# Fitting a Helical Minibinder to a HicA Toxin

How do you hold on to a surface that is part charged, part greasy and part exposed backbone? The strands at this site put arginines and a glutamate beside leucine and methionine, while the neighbouring loops offer polar groups. A binder has to pull water away from all of this and supply something suitable in its place.

Our target is a HicA family toxin from a type II toxin-antitoxin system of Mucilaginibacter. The structures are models, and every effect on binding is a prediction drawn from them, with nothing measured.

The target sequence is: MLTLTTHTLEKLEMLLKTSGYRVRYEKGNFKTGACLLQSSKMIVVNKFSNLESRIQSLVELLRELEIDHKQLDEKQIAFLHQLKQTNLQL

We start from this 91-residue minibinder: QDIFGIEFSDEELEVAAKEYEQFSPEDALDILLRIALDEAEEATPLEQIKFLLAGIVVVLKYYRKKKIKIKKKYRRRIRKLRRRVRRLKAQ

Modelled complex:
Amino acid sequence: MLTLTTHTLEKLEMLLKTSGYRVRYEKGNFKTGACLLQSSKMIVVNKFSNLESRIQSLVELLRELEIDHKQLDEKQIAFLHQLKQTNLQL
Amino acid sequence: QDIFGIEFSDEELEVAAKEYEQFSPEDALDILLRIALDEAEEATPLEQIKFLLAGIVVVLKYYRKKKIKIKKKYRRRIRKLRRRVRRLKAQ
Repeated sequence: MLTLTTHTLEKLEMLLKTSGYRVRYEKGNFKTGACLLQSSKMIVVNKFSNLESRIQSLVELLRELEIDHKQLDEKQIAFLHQLKQTNLQL
Repeated sequence: QDIFGIEFSDEELEVAAKEYEQFSPEDALDILLRIALDEAEEATPLEQIKFLLAGIVVVLKYYRKKKIKIKKKYRRRIRKLRRRVRRLKAQ
């Protein structure tokens, strides 16, 4: 179960950054709170989206990505496992 | 037909096309030009921005195929980006 706070968003962003992804905030008319540019190893967060939509999008992306654990510390690995086990509450 | 003087494989262009389907063509062009210009200005290695450039090429092919006129602000940004890419290649 994830708390919809800026702290949670920051943890998600840090997990992606530690995994080698660059995170950029951009204005966009895309439907989700964030999107993946996989070939550029970049996550684009929609500046027009709200906190809930951003968190939901990043969690969905993290569940689909094959993240290399060797760069992650123990707390980040536990967080990643929590994300993969948790059903999103809408 | 690569305006940046870079050889893209058909596979690279197909990957870029699939990635940018999530945007309208204009939104894709606007986002890609903003990101690529910032990255080129910061001297990001050409290899890291190569797929951003592939995305721009794909969107411009769409404009050309549909005979849509590119807005003046994007033409200016494209020219600026071409200059910066040329500089990165020439180092």

Each candidate carries substitutions made on the best design so far, which I'll call the parent. They come in pairs, so we can seldom assign an outcome to just one.

## 1. E19Y and Q22Y

We begin in the binder's first helix. E19 rests on target L37 and hydrogen-bonds to target S39 and the backbone of Q38 and S39. Q22 lies against target C35.

Given these two tyrosines, the binder is predicted to bind worse. The model cannot place it reliably, so we have no new contacts to read. Possibly a ring is a poor replacement for a carboxylate tucked against a loop.

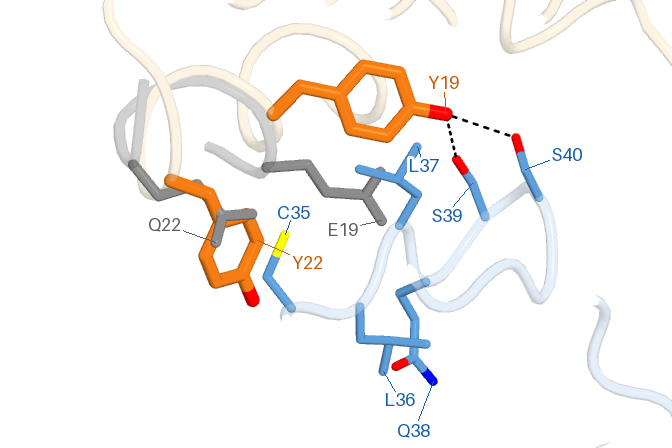
E19Y and Q22Y beside target C35 through S40, with old side chains gray, new ones orange and target residues blue. Here and below, any dashes link polar atoms that lie close in one sampled model; only those that persist from model to model count as bonds in the text.

## 2. E19K and T44E

E19K reverses the charge facing the target's Q38–S39 loop. T44E replaces a binder loop residue that only grazes target R22.

If I had to sum up the prediction, it would be "far worse." No dependable pose emerges. Lysine cannot accept hydrogen bonds as glutamate does, which may contribute, though the new acid at 44 could share the blame.

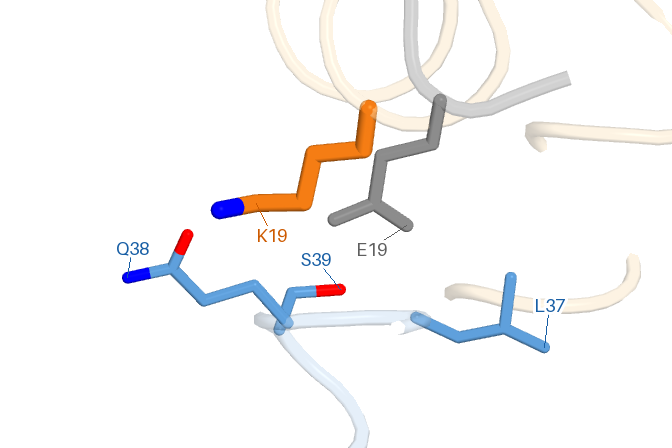
E19K with target L37, Q38 and S39.

## 3. E19V and F51N

Here E19 gives up its hydrogen-bonding group, and F51, which sits against target S39 from the binder's third helix, becomes smaller and polar.

This binder is a predicted hit comparable to the parent. V19 hardly reaches target L37, and binder Y20 loses that leucine. However, N51 hydrogen-bonds to the target's S39 backbone and contacts S39 and S40, while binder V15 settles on S39. Those gains may offset the losses, so an acid at 19 is not indispensable. We keep the parent.

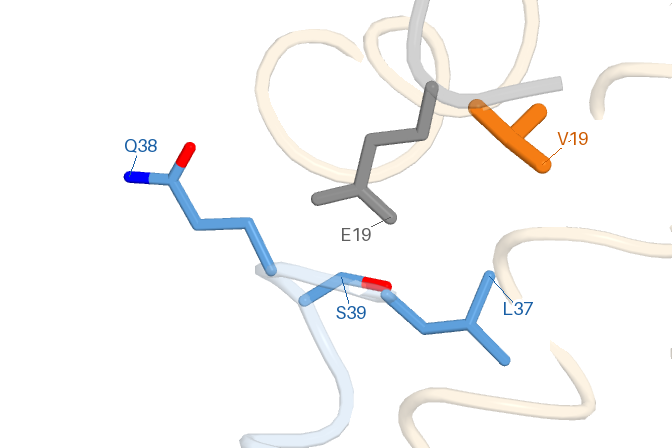
E19V with target L37, Q38 and S39.

## 4. E39Q and L52R

E39, in the binder's second helix, forms salt bridges with target R22 and R24. L52, in the third, brushes target L37 and S40.

The predicted outcome is a large loss of affinity, with no trustworthy pose. Removing an acid and adding an arginine both make the binder more positive, which plausibly sits badly with the target's arginines.

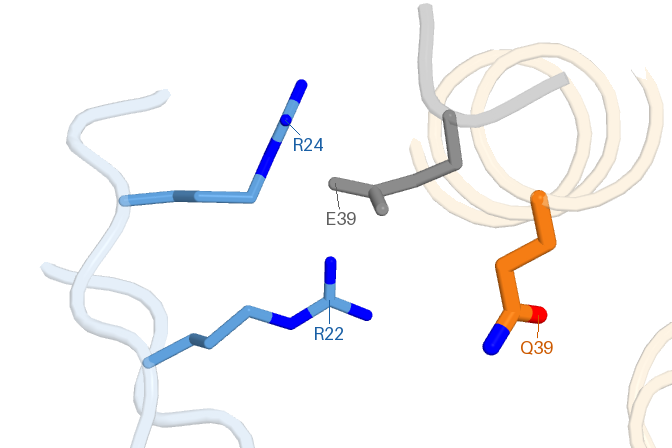
E39Q with target R22 and R24.

## 5. D27E and E39K

D27, early in the second helix, touches target N29 and hydrogen-bonds to its backbone. It grows by a methylene, while E39, partner to the target arginines, turns positive.

With these substitutions, the binder is expected to bind worse. Its placement is uncertain, but I suspect the lysine, which would bring repulsion where there were salt bridges.

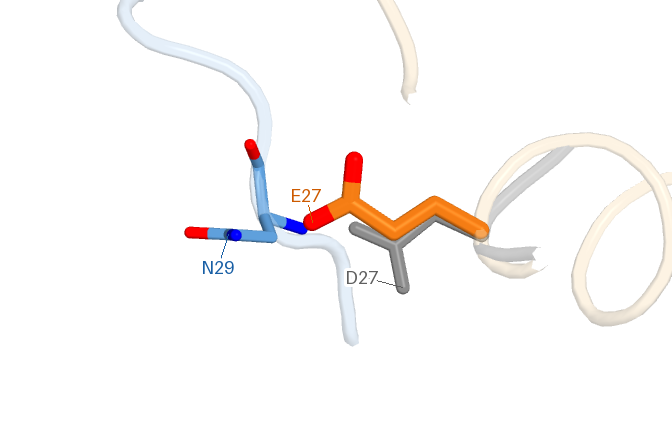
D27E near target N29, with the variant laid onto the parent's pose.

## 6. D38F and L52H

Binder D38 makes a salt bridge with target R24 from the second helix, and L52 lightly touches target L37 and S40. Both receive rings.

In a word, the prediction is "worse." The model settles on no convincing arrangement. Phenylalanine cannot balance an arginine's charge, which is one possible cost, and the histidine's role is unclear.

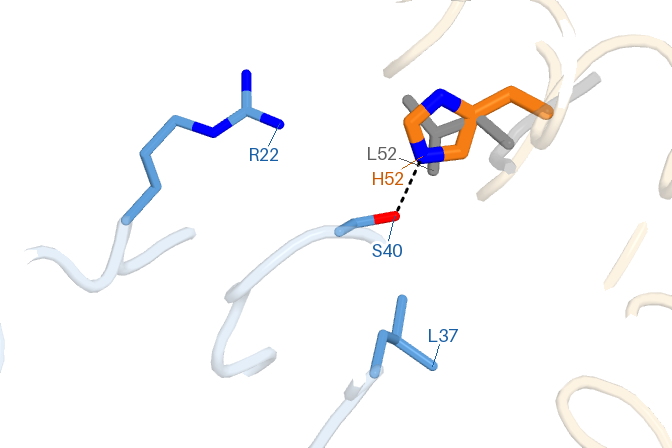
L52H with target R22, L37 and S40.

## 7. F51N and L52I

These neighbours in the third helix face the same target loop, F51 lying on S39 and L52 skimming L37 and S40.

The candidate is predicted to be about as strong a hit as the parent, which stays. N51 again hydrogen-bonds to the target's S39 backbone, and I52 rests on target S40. Apparently the aromatic ring at 51 is dispensable.

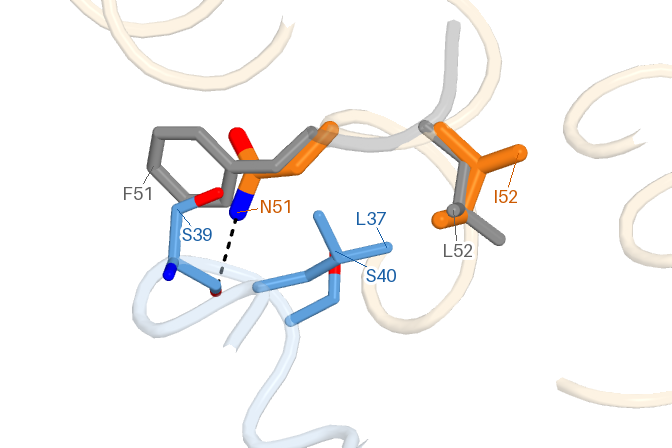
F51N and L52I with target L37, S39 and S40.

## 8. D27E and L52F

We lengthen D27, the binder's contact with target N29, and enlarge L52 at the margin of target L37 and S40.

The predicted outcome is essentially no change in affinity. E27 contacts target G28 and N29 and hydrogen-bonds to the backbone of N29 and F30. F52 reaches target S40 and M42, but binder E39 loses its bridge to target R24, perhaps cancelling those gains. The parent stands. Since D27E is tolerated here, E39K looks the likelier culprit in candidate 5.

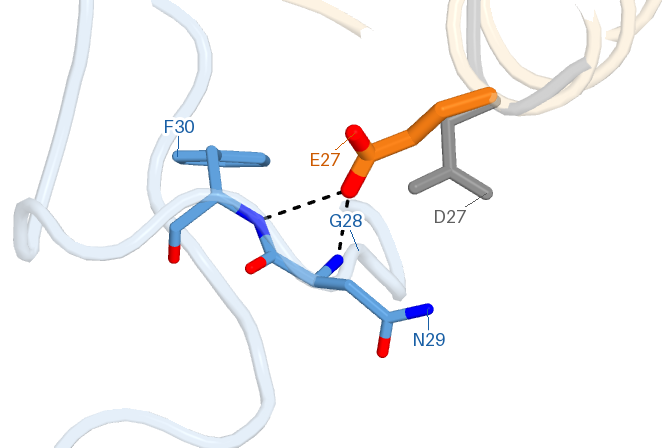
D27E with target G28, N29 and F30.

## 9. E19Y and Y20I

Both E19 and Y20 lean on target L37 from the first helix, and E19 also hydrogen-bonds to the target's Q38–S39 loop.

Given this pair, the binder is predicted to bind far worse. There is no reliable pose to inspect. Tyrosine at 19 has now appeared in two losing candidates, suggesting that its bulk is unwelcome, although Y20I remains a confounder.

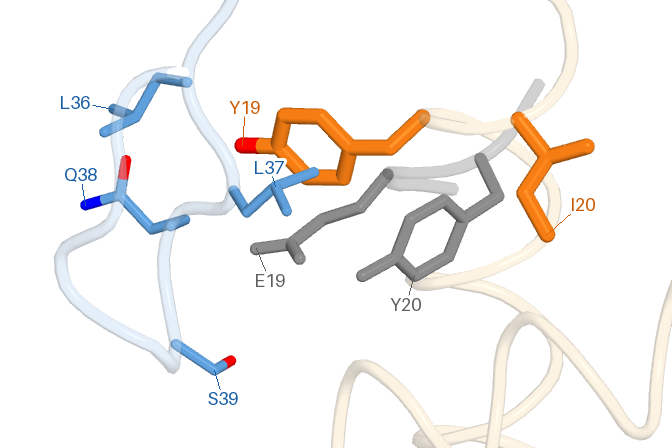
E19Y and Y20I with target L36 through S39.

## 10. E19D and F51G

E19, hydrogen-bonded to the target's Q38–S39 loop, keeps its charge but shortens. F51, lying on target S39, loses its side chain altogether.

My one-word summary of the prediction is "better." D19 preserves the hydrogen bonds and touches target Q38 as well as L37, while G51 only skims target S39 and S40. Binder V15 now contacts target Q38 and S39, and the backbone of binder Q48 hydrogen-bonds to target R22. Less bulk may let the loop nestle closer. Both substitutions pass into the new parent.

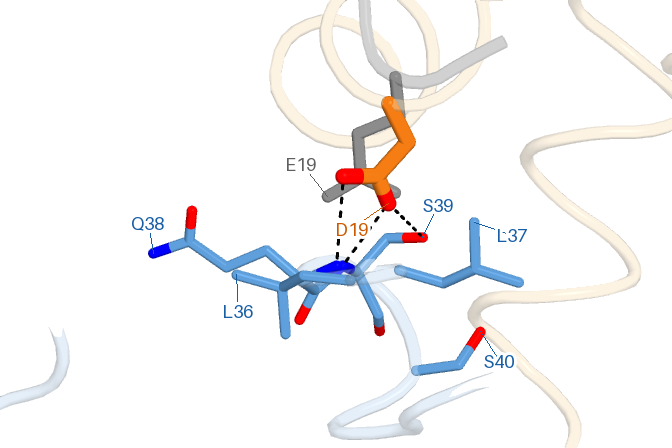
E19D with target L36 through S40.

## 11. D19E and D38E

Two binder aspartates each gain a methylene. D19 holds the target's Q38–S39 loop, and D38 bridges to target R24 while sitting near the like-charged target E26.

This binder is a weaker predicted hit than the parent. E19 keeps its hydrogen bonds but no longer packs against target Q38, and binder V15 leaves the loop. E38 still pairs with target R24, yet binder R34 loses its salt bridge to target E26. With the charges unchanged, length seems to matter at one or both positions.

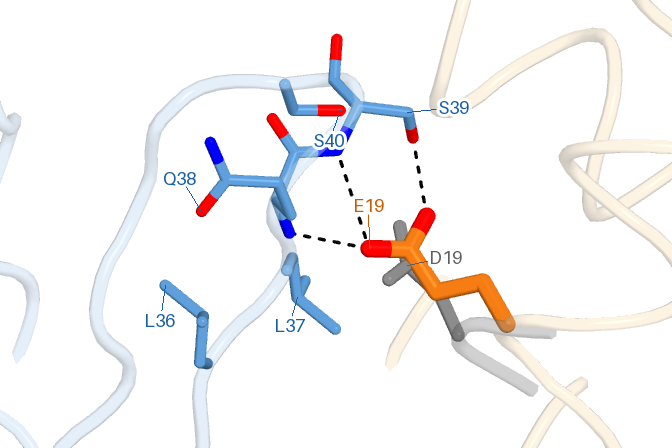
D19E with target L36 through S40.

## 12. A16E and E42R

A16, in the first helix, is scarcely in contact with target S39. E42, in a binder loop, forms a salt bridge with target R24.

The predicted outcome is a loss of affinity. E16 gains a hydrogen bond to target S39, but R42 finds no lasting partner. Binder V15 loses target S39, and binder Q48 loses its backbone bond to target R22. The new bond probably cannot repay these losses and the charge reversal.

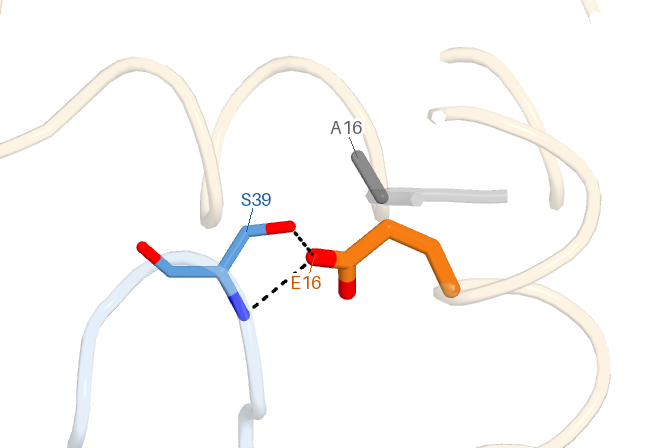
A16E with target S39.

## 13. Y20V and T44I

Binder Y20 rests on target L37, and binder T44 just grazes target R22. Both become branched hydrocarbons.

With these substitutions, the binder is expected to bind far better. Curiously, neither new side chain contacts the target steadily. Binder F23 now packs against target L37, and binder D38 no longer sits close to target E26. Removing the tyrosine may let the binder reseat, though the contacts do not fully explain so large a gain. This candidate becomes the parent.

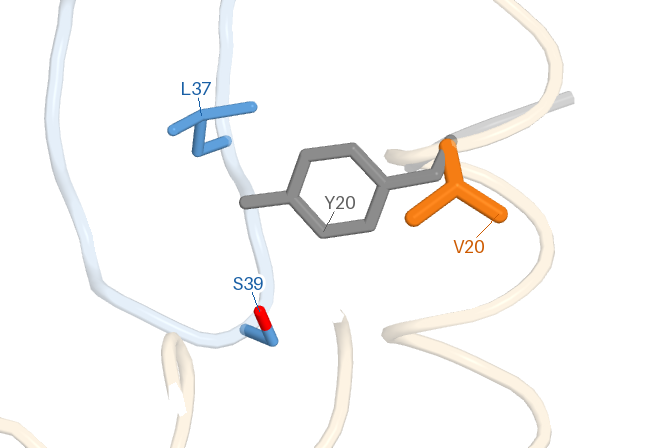
Y20V with target L37 and S39.

## 14. D38R and E39Q

In the second helix, D38 pairs with target R24, and E39 with target R22 and R24. One turns positive and the other neutral.

In a word, the prediction is "worse." R38 bridges to target E26 but approaches target K47, and binder R34 loses its own bridge to E26. Q39 hydrogen-bonds to target R22 and touches R24, which binder I35 no longer contacts. The arginine seems merely to take over another residue's partner, while the target arginines lose their countercharges.

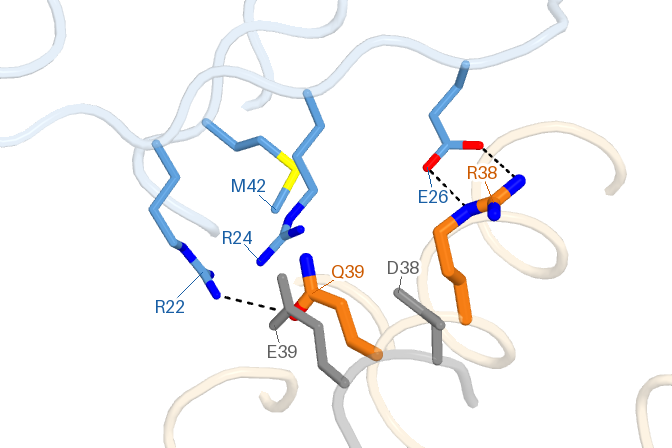
E39Q and D38R with target R22, R24, E26 and M42.

## 15. L32V and D38Y

L32, also in the second helix, makes glancing contact with target L37, while D38 supplies a salt bridge to target R24.

The resulting binder is predicted to be a weaker hit. V32 has no steady target contact. Y38 lies against target R24, but binder E39 loses its bridge to that arginine. A ring against R24 appears a poor exchange for the acids' charge pairing.

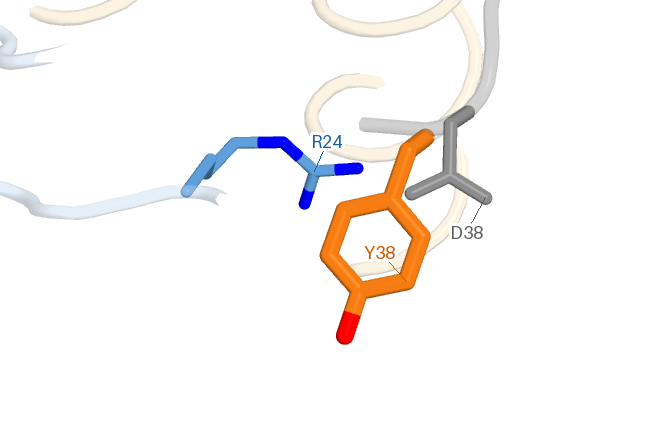
D38Y with target R24.

## 16. Q22V and I31D

Binder Q22 now hydrogen-bonds to the backbone of target L36, and I31, in the second helix, packs against target E26.

The predicted outcome is a steep loss of affinity. V22 touches target C35 but cannot make the hydrogen bond. D31 leaves target E26 and only brushes K27 and N29, while binder R34 loses its bond to the target's K27 backbone. An acid beside a glutamate may be costly, as may an unpartnered backbone group.

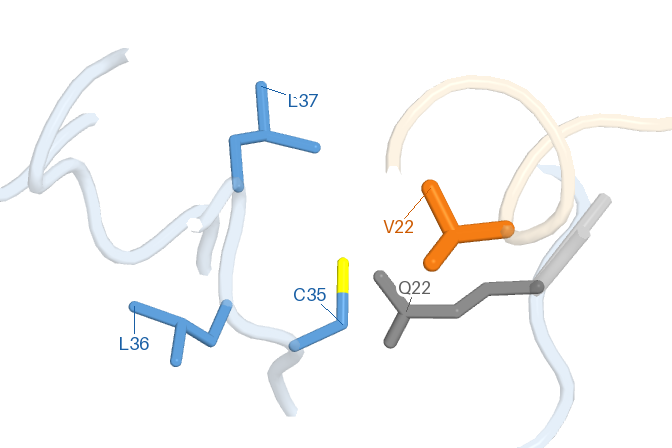
Q22V with target C35, L36 and L37.

## 17. D19S and L32M

D19 hydrogen-bonds to target S39 and the Q38–S39 backbone, and L32 sits at the fringe of target L37.

Given serine and methionine here, the binder is predicted to bind far worse. M32 touches as lightly as leucine did. S19 keeps target L37 and the Q38 backbone bond but loses its bonds to S39. That is the likelier cause, with no compensating contacts like those seen in candidate 3.

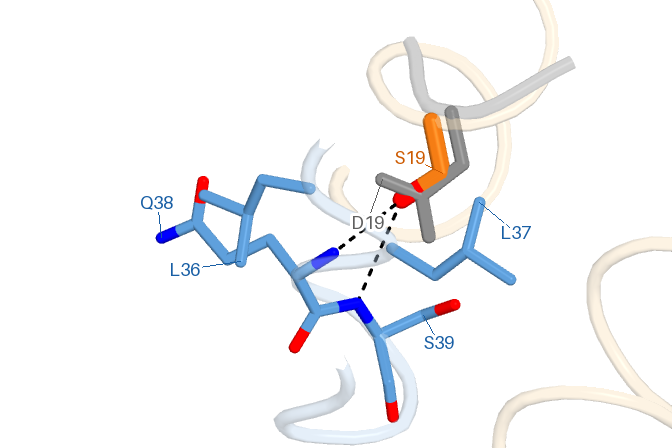
D19S with target L36 through S39.

## 18. L32K and Q48M

L32, with its slight hold on target L37, becomes charged. Q48, in the third helix, bonds to target R22 through its backbone.

Summed up in a word, the prediction is "worse." M48 keeps that bond and adds packing on R22, while K32 grazes target L37 and S39. Binder D38 moves near target E26 again. That repulsion, or a lysine beside a leucine, may outweigh the extra packing.

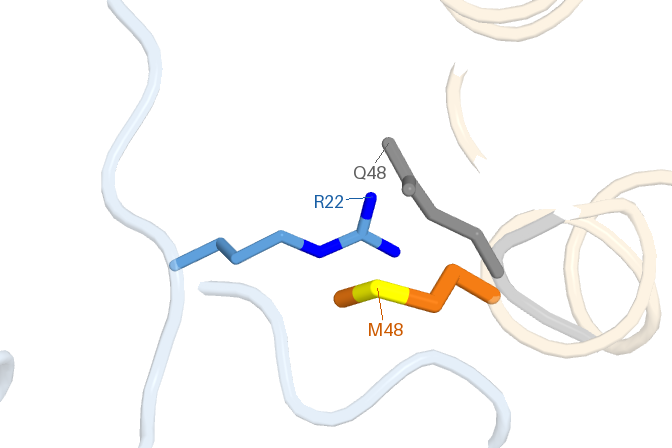
Q48M with target R22.

## 19. D19Y and Q48M

A ring replaces D19 at the target's Q38–S39 loop, and methionine replaces Q48, whose backbone bonds to target R22.

This binder is predicted to be a far weaker hit. Y19 retains only target L37, and M48 loses the backbone bond. Binder V15 leaves the loop, and binder Q22 releases the target's L36 backbone. New hydrogen bonds to target K31 and N29 do not appear to compensate. Tyrosine probably pushes the first helix out of position.

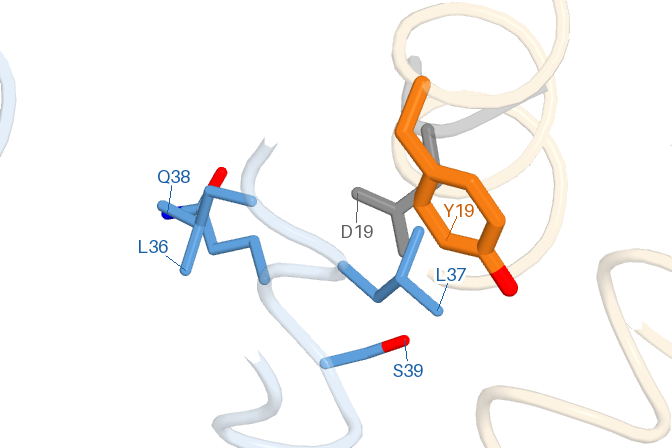
D19Y with target L36 through S39.

## What this target asks of a binder

The best design is candidate 13, carrying E19D, Y20V, T44I and F51G. It is predicted to bind far better than the starting design, and its interface is modelled with confidence.

Its sequence is: QDIFGIEFSDEELEVAAKDVEQFSPEDALDILLRIALDEAEEAIPLEQIKGLLAGIVVVLKYYRKKKIKIKKKYRRRIRKLRRRVRRLKAQ

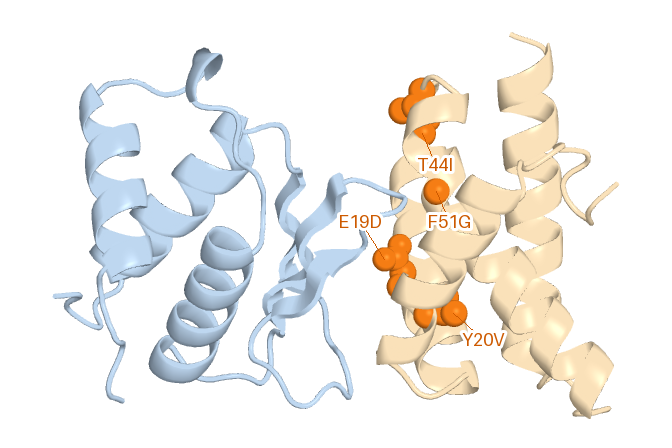
The final complex, with the target pale blue, the binder pale orange and side chains that differ from the start as orange spheres.

At the target's Q38–S40 loop, the predictions favor a close fit with little bulk. Binder D19 supplies a short hydrogen-bond acceptor, V15 packs alongside, and G51 and L52 bond through their backbones. Tyrosine, lysine and serine at 19 appear only in losing candidates.

Across the target's strands, they favor matched charges, with binder D38 and E39 facing R24 and R22, and binder R34 facing E26. Nonpolar I31 and I35 pack around these pairs, I35 also reaching target M42. Avoid removing or reversing those acids, or placing another beside target E26.

At target F30, C35 and L37, they favor the aromatic cover of binder F23, with a smaller V20 nearby and I44 in the distant loop. Polar Q22 and D27 complete the edge by bonding to the target's L36 backbone and to N29. Throughout, the predictions favor keeping this network intact over adding a contact that disturbs it.